# Designing a minibinder against GatD

The target is GatD, a subunit of the lipid II isoglutaminyl synthase (glutamine-hydrolyzing) of Staphylococcus aureus.

Target sequence: MHELTIYHFMSDKLNLYSDIGNIIALRQRAKKRNIKVNVVEINETEGITFDECDIFFIGGGSDREQALATKELSKIKTPLKEAIEDGMPGLTICGGYQFLGKKYITPDGTELEGLGILDFYTESKTNRLTGDIVIESDTFGTIVGFENHGGRTYHDFGTLGHVTFGYGNNDEDKKEGIHYKNLLGTYLHGPILPKNYEITDYLLEKACERKGIPFEPKEIDNEAEIQAKQVLIDRANRQKKSR

Starting binder sequence: SEERKEAVKFVKALLSILKDEGVSKEEVLKLAEEIVDSVPDFNVYSLKGVKAIEEKVEISESR

Folding the sequences together gives this model.
Amino acid sequence: MHELTIYHFMSDKLNLYSDIGNIIALRQRAKKRNIKVNVVEINETEGITFDECDIFFIGGGSDREQALATKELSKIKTPLKEAIEDGMPGLTICGGYQFLGKKYITPDGTELEGLGILDFYTESKTNRLTGDIVIESDTFGTIVGFENHGGRTYHDFGTLGHVTFGYGNNDEDKKEGIHYKNLLGTYLHGPILPKNYEITDYLLEKACERKGIPFEPKEIDNEAEIQAKQVLIDRANRQKKSR
Amino acid sequence: SEERKEAVKFVKALLSILKDEGVSKEEVLKLAEEIVDSVPDFNVYSLKGVKAIEEKVEISESR
Repeated sequence: MHELTIYHFMSDKLNLYSDIGNIIALRQRAKKRNIKVNVVEINETEGITFDECDIFFIGGGSDREQALATKELSKIKTPLKEAIEDGMPGLTICGGYQFLGKKYITPDGTELEGLGILDFYTESKTNRLTGDIVIESDTFGTIVGFENHGGRTYHDFGTLGHVTFGYGNNDEDKKEGIHYKNLLGTYLHGPILPKNYEITDYLLEKACERKGIPFEPKEIDNEAEIQAKQVLIDRANRQKKSR
Repeated sequence: SEERKEAVKFVKALLSILKDEGVSKEEVLKLAEEIVDSVPDFNVYSLKGVKAIEEKVEISESR
């Protein structure tokens, strides 16, 4: 049986509750292809390399939790940047997405240094961008979820797609997330992967390609995933009409 | 209420994805109703809502 290893960074600081659904989705869709997923939680990063990592995951948390996680992750900035540049698949959520950039500007104008792995920045405001979100993606189809973030992110990299309902990266350009090589970053919670199975399969496929193991095109029943998407699409459409 | 019905429908679908086979659709629906009703002002977009769903998935997985 083929195996993949997921490094789950900072699970002790970056809100465990939003992570298990993404991990379960990865494990279940790999299992449907006879691939075992091993999850390694990494909360102390000193000396960690990516030699045994096939996919990495970094969640989000409170501002305090993000600051602590940034300090810890800074210890592996170089190997993390090298892994991203080499095409390692990764998923980064909210604060986990934000701190890959150069800086984070708080509502009072204070500049907090990010990891500086990618050339982008986030400005936070006290009014939060909250609600259902629907994105149309050439790569992933319709993406659905919810958002709740003070941060507005600005970059010129690829994105997950264009926002047809909700806000996305900022309330200006109608784009959401970042897609750089095989790195994905997003503001979507909920969790994102269970109902957006195309993203889940993308991460697994890229990991398999890099490891040299087959990723079988299996006929998989997606009825539950499609229904979960449709509930959110219908909910978003009703919110449009009530406005 | 329509908001409760929507929340139950969403939680039911999400539980069907997160809980592997072996749980009936009737049991998933009952569990979704319990989750939605157990959280004051339930909102799947809040940490409380997400936590309530994940706890039910983890309890079932640990059996």

All structures and outcomes here reflect a computed picture of the interface, and none is an experimental measurement.

## The binder's loops and flanking helices

The first mutant combines Glu21Pro and Tyr45Asn and is predicted to leave binding about the same. Both substitutions lie in binder loops. Neither the starting design nor the mutant can be placed reliably on GatD, so the starting design stays.

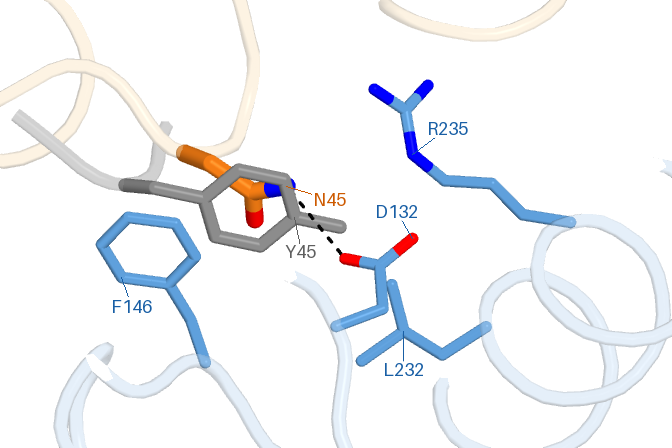
Tyr45Asn with target Asp132, Phe146, Leu232 and Arg235, showing the old side chain in gray, the new one in orange and target residues in blue. Here and below, any dashes link polar atoms that lie close in one sampled model; a bond that most other predictions lack is treated as absent in the text.

Phe10Asp, Tyr45Asn and Val50Trp together are predicted to strengthen binding, and all three are kept. The binder now has a defined position: Asp10 in helix 1 forms a salt bridge with target Arg235, Asn45 rests against target Phe146, and Trp50 in helix 3 covers target Ser18 and Pro191. A charge pair and a broad ring may help anchor the helices, though no substitution can be credited alone.

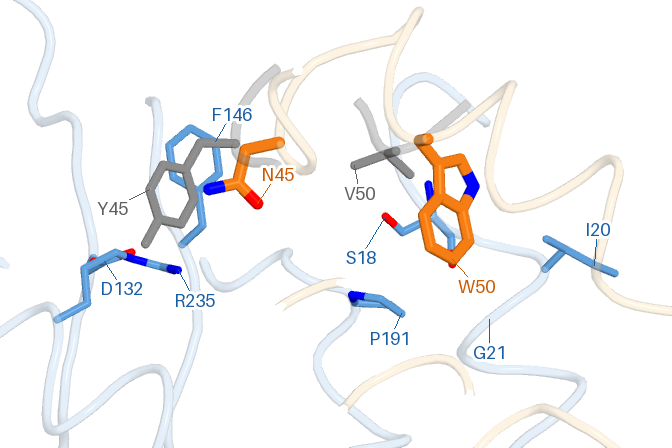
Tyr45Asn and Val50Trp with target Ser18, Asp132, Phe146 and Pro191.

Asp10Gln with Leu14Phe is predicted to weaken binding severely, and the placement becomes uncertain again. Neutral glutamine cannot reproduce the salt bridge to target Arg235. Phenylalanine may also be too bulky where binder Leu14 only grazes the target loop running from Gly190 to Lys195.

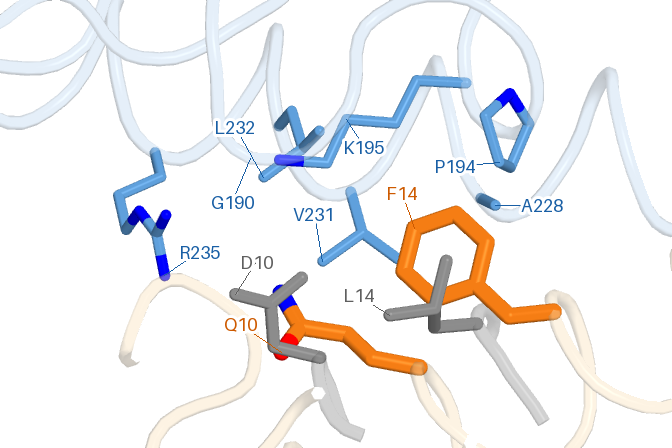
Leu14Phe and Asp10Gln with target Pro194, Lys195, Val231 and Arg235.

Glu54Leu alone makes a much poorer predicted binder. Glu54, in binder helix 3, lies against target Ile20, while the mutant has no dependable placement. That contact does not explain the loss, since leucine would normally suit a nonpolar neighbor.

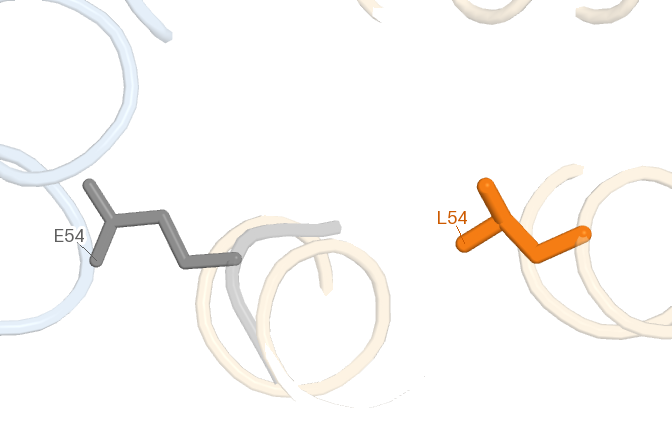
Glu54Leu, with the previous binder overlaid on the new pose.

## Helix 1 and the target's C-terminal helix

Ile17Val and Ser62Asn are predicted to be harmless but bring no gain, so neither is kept. The shorter valine retains target Pro194, Ala224 and Glu225 but loses target Lys195 and a backbone hydrogen bond to target Gln28. In helix 3, Asn62 gains a backbone hydrogen bond to target Arg27, which may offset those losses.

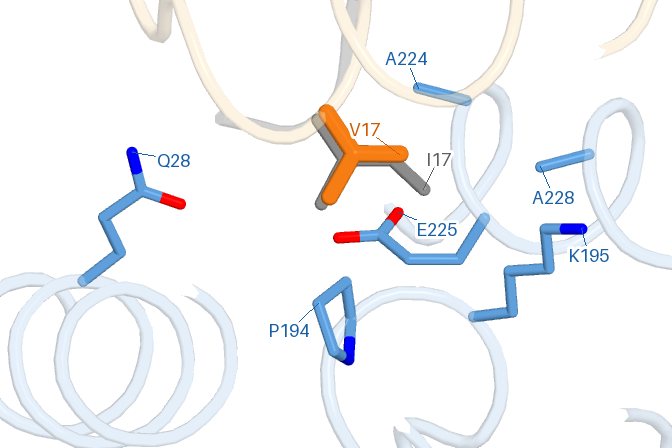
Ile17Val with target Gln28, Pro194, Lys195, Ala224 and Glu225.

On its own, Asp10Tyr is predicted to boost binding, giving the best design so far. The salt bridge to target Arg235 gives way to packing against target Lys195, Ala228, Val231 and Leu232, and binder Glu6, Lys9 and Ala13 gain contacts along the target helix. Covering this largely nonpolar patch with a ring appears to be worth more than the charge pair.

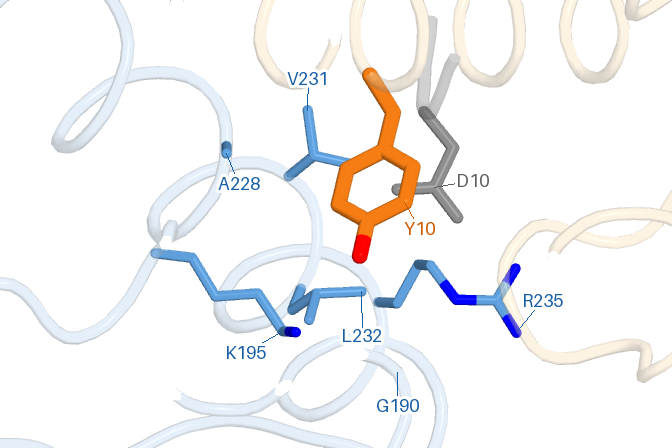
Asp10Tyr with target Lys195, Ala228, Val231, Leu232 and Arg235.

The mutant carrying Ala13Met, Ile17Leu and Glu61Lys is a far poorer predicted binder, with no reliable placement. Methionine may not fit where Ala13 sits against target Gln227 and Ala228, and leucine changes the shape presented to target Pro194 and Ala224. Lysine also puts a like charge where Glu61 pairs with target Arg27. Any of these could be responsible.

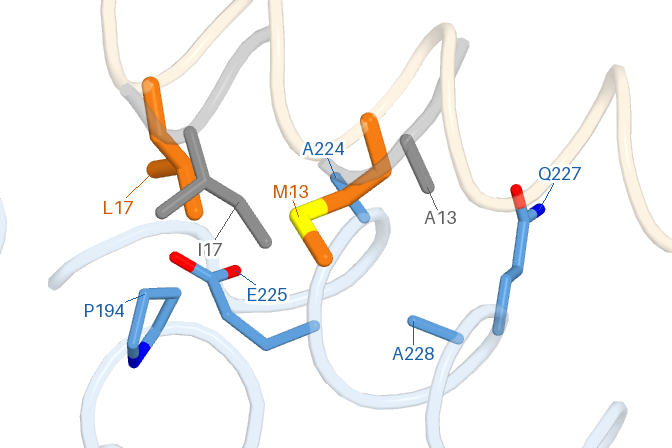
Ile17Leu and Ala13Met with target Pro194, Ala224, Gln227 and Ala228.

## The target loops around Ser18 and Pro191

Asn45Tyr, Trp50Met and Glu54Leu are predicted to be very harmful together, leaving the binder's position unresolved. They remove the side chains of Asn45 and Glu54, which hydrogen-bond to target Asp132 and Ser18 respectively, and the ring covering target Gly190 and Pro191. Given its earlier result, Glu54Leu may account for much of the loss.

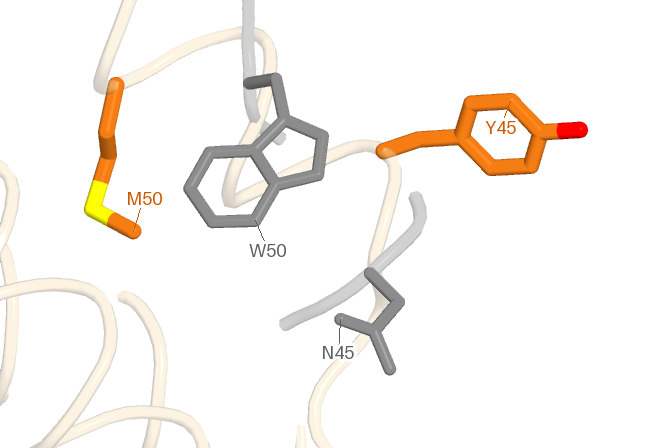
Trp50Met and Asn45Tyr, with the previous binder overlaid on the new pose.

Lys19Leu, Leu47Pro and Trp50Ile yield a better predicted binder and are carried forward. The contacts do not show why. Ile50 only brushes target Ser18, Pro47 loses the leucine's contact with target Tyr17, and binder position 19 stays at the fringe of target Gln28. Proline often suits the start of a helix, so it might help shape helix 3.

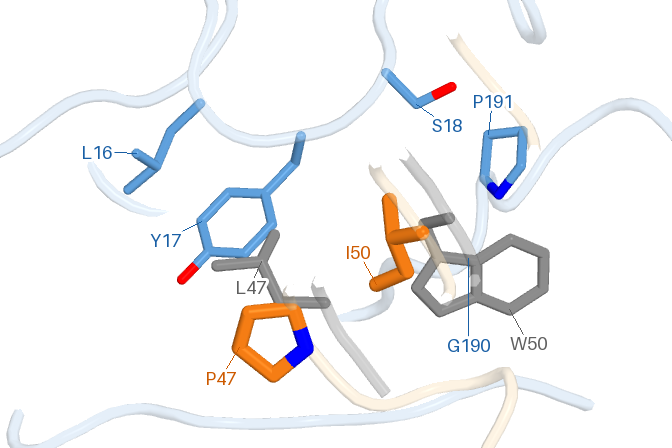
Trp50Ile and Leu47Pro with target Tyr17, Ser18, Gly190 and Pro191.

Leu14Met with Glu21Pro is predicted to be helpful, and both are kept. Binder Leu14 reaches only target Pro194, whereas the longer, flexible methionine also meets target Lys195. Pro21 lightly touches target Gln28 and may stiffen its own loop. Elsewhere, binder Asn43 gains a hydrogen bond to target Arg235.

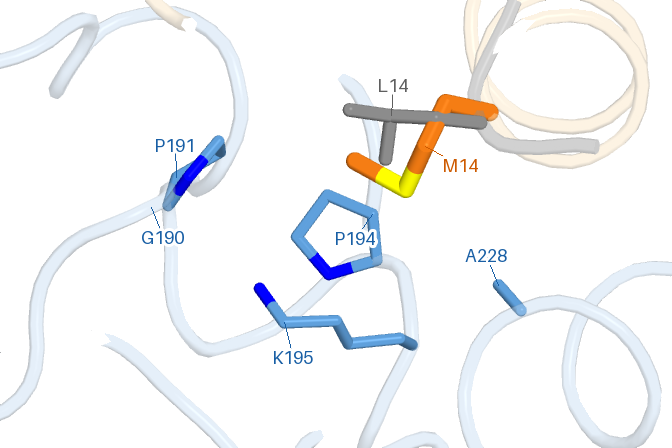
Leu14Met with target Gly190, Pro191, Pro194 and Lys195.

## Target Arg235 and the surface under helix 3

Ser16Ile and Asn43Asp leave predicted binding essentially unchanged and are not kept. Ile16 settles against target Ala224, and Asp43 turns the hydrogen bond with target Arg235 into a salt bridge. However, binder Asn45 loses contacts with target Asp132 and Gly145, so gains and losses may cancel.

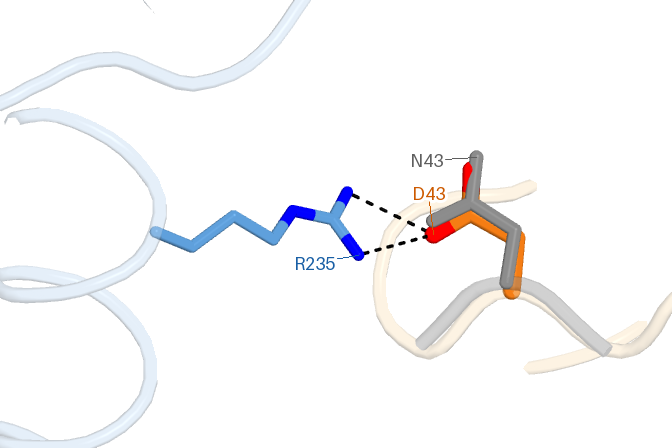
Asn43Asp with target Arg235.

Asn43Asp, Glu54Leu and Glu61Asn are jointly predicted to strengthen binding, and this becomes the best design so far. Asp43 pairs with target Arg235, Leu54 nestles against target Ser18, Gly21 and Pro191, and Asn61 eases away from target Ile24. Binder Asp20 also gains a hydrogen bond to target Gln28 and a salt bridge with target Lys31.

Glu54Leu therefore seems to depend on its surroundings. One possibility is that the compact Ile50 leaves it room near target Pro191 that tryptophan or methionine does not, although other binder positions have changed too.

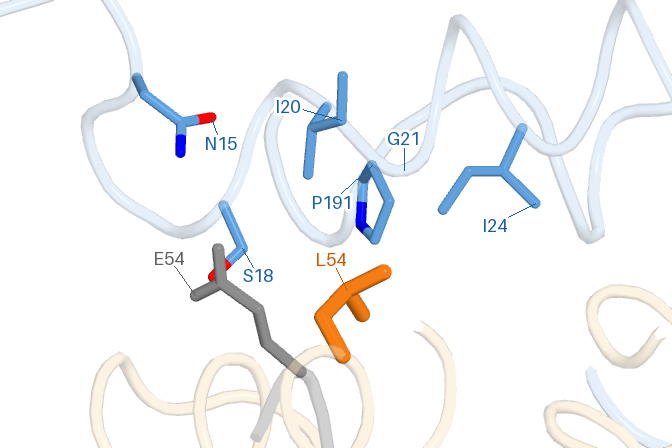
Glu54Leu with target Ser18, Ile20, Gly21, Ile24 and Pro191.

## Between target Phe146, Lys195 and Leu232

Tyr10Phe with Val57Phe is predicted to diminish binding sharply. Phe10 keeps target Ala228, Val231 and Leu232 but, lacking the hydroxyl, no longer reaches target Lys195. In helix 3, Val57 lies against target Ile24, while the larger Phe57 finds no lasting partner. Both losses may contribute.

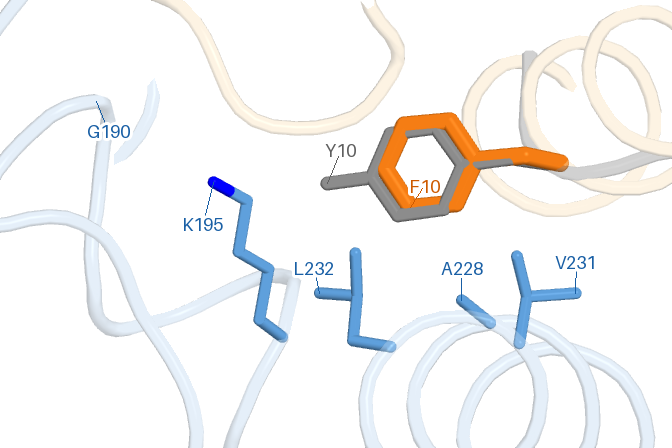
Tyr10Phe with target Lys195, Ala228, Val231 and Leu232.

Combining Glu6Tyr, Ala13Val and Ile50Trp gives a much poorer predicted binder that cannot be placed with confidence. The Glu6 salt bridge to target Arg238 is removed, and branched valine may crowd the close fit of Ala13 against the target helix. Tryptophan, accepted earlier, replaces an isoleucine touching target Phe146 and Gly190 and might now compete with binder Leu54 for space.

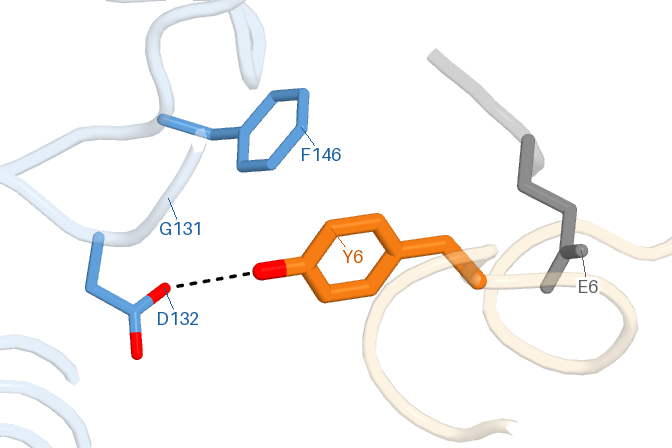
Glu6Tyr with target Gly131, Asp132 and Phe146, with the previous binder overlaid on the new pose.

Asn45Trp alone is predicted to be about neutral, so asparagine stays. Tryptophan preserves the hydrogen bond to target Asp132 and spreads onto target Gly190 and Lys195, but gives up the hydrogen bond to the backbone of target Gly145. Binder Tyr10 meanwhile loses target Lys195, suggesting that the large ring partly takes over surface already in use.

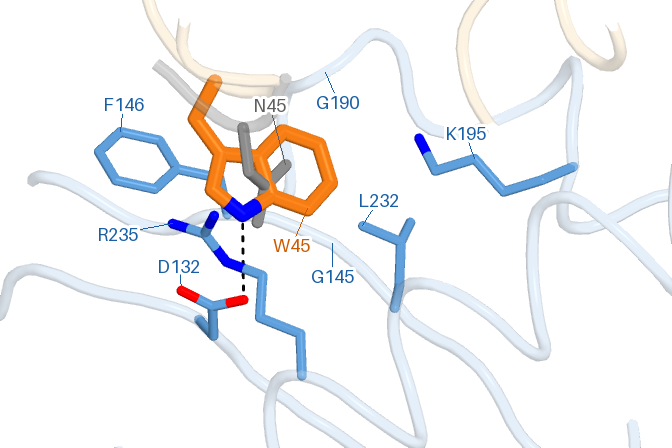
Asn45Trp with target Asp132, Gly145, Phe146, Gly190 and Lys195.

Tyr10Phe, Leu19Arg and Ile50Phe are predicted to weaken binding and are dropped. Phe10 again loses target Lys195, and Arg19, like the leucine, only skims target Gln28. Phe50 leaves target Phe146 to lie along the target's Gly190 to Lys195 loop, while binder Ile17 loses target Pro194. Both Tyr10Phe mutants fare worse, which suggests that the hydroxyl matters, though neither tests it alone.

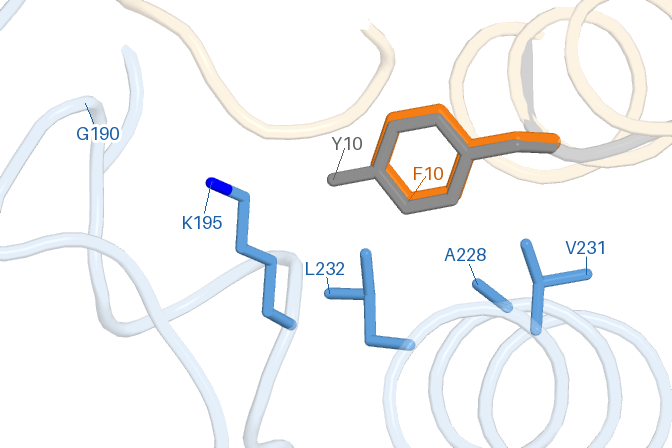
Tyr10Phe with target Gly190, Lys195, Ala228, Val231 and Leu232.

## The whole interface

The best design overall is the mutant that adds Asn43Asp, Glu54Leu and Glu61Asn. Relative to the start, it also carries Phe10Tyr, Leu14Met, Lys19Leu, Glu21Pro, Tyr45Asn, Leu47Pro and Val50Ile. It is a far better predicted binder than the starting design, with a confidently modelled interface.

Final binder sequence: SEERKEAVKYVKAMLSILLDPGVSKEEVLKLAEEIVDSVPDFDVNSPKGIKAILEKVEISNSR

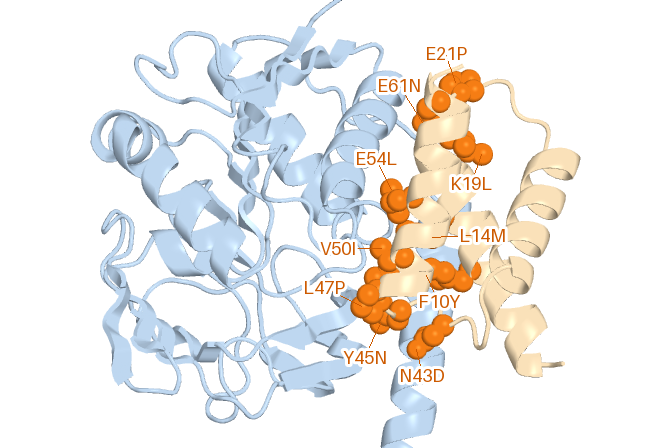
The final complex, with the target in pale blue, the binder in pale orange and side chains that differ from the start as orange spheres.

The predictions favor a binder whose first helix lies closely along GatD's C-terminal helix. Tyrosine at binder position 10 has the clearest support, spanning target Lys195 and the nonpolar patch of Ala228, Val231 and Leu232. It is accompanied by a small residue at binder position 13 and nonpolar side chains at 14, 17 and 18 around target Pro194. In helix 3, the favored set is aliphatic: Ile50 against target Phe146 and Gly190, Leu54 against target Gly21 and Pro191, and Val57 against target Ile24.

Around this core, the favored design has acidic residues at positions 6, 20 and 43, facing target Arg238, Lys31 and Arg235 respectively. Binder position 45 supplies a hydrogen bond to target Asp132, for which asparagine serves about as well as tryptophan.

The predictions disfavor mutants that enlarge binder positions 13 or 57, remove the Tyr10 hydroxyl, or put an aromatic residue at 50 beside Leu54, although each is seen only alongside other substitutions. Leucine at 54 is itself favored only in the later setting, so it should be judged together with its neighbors.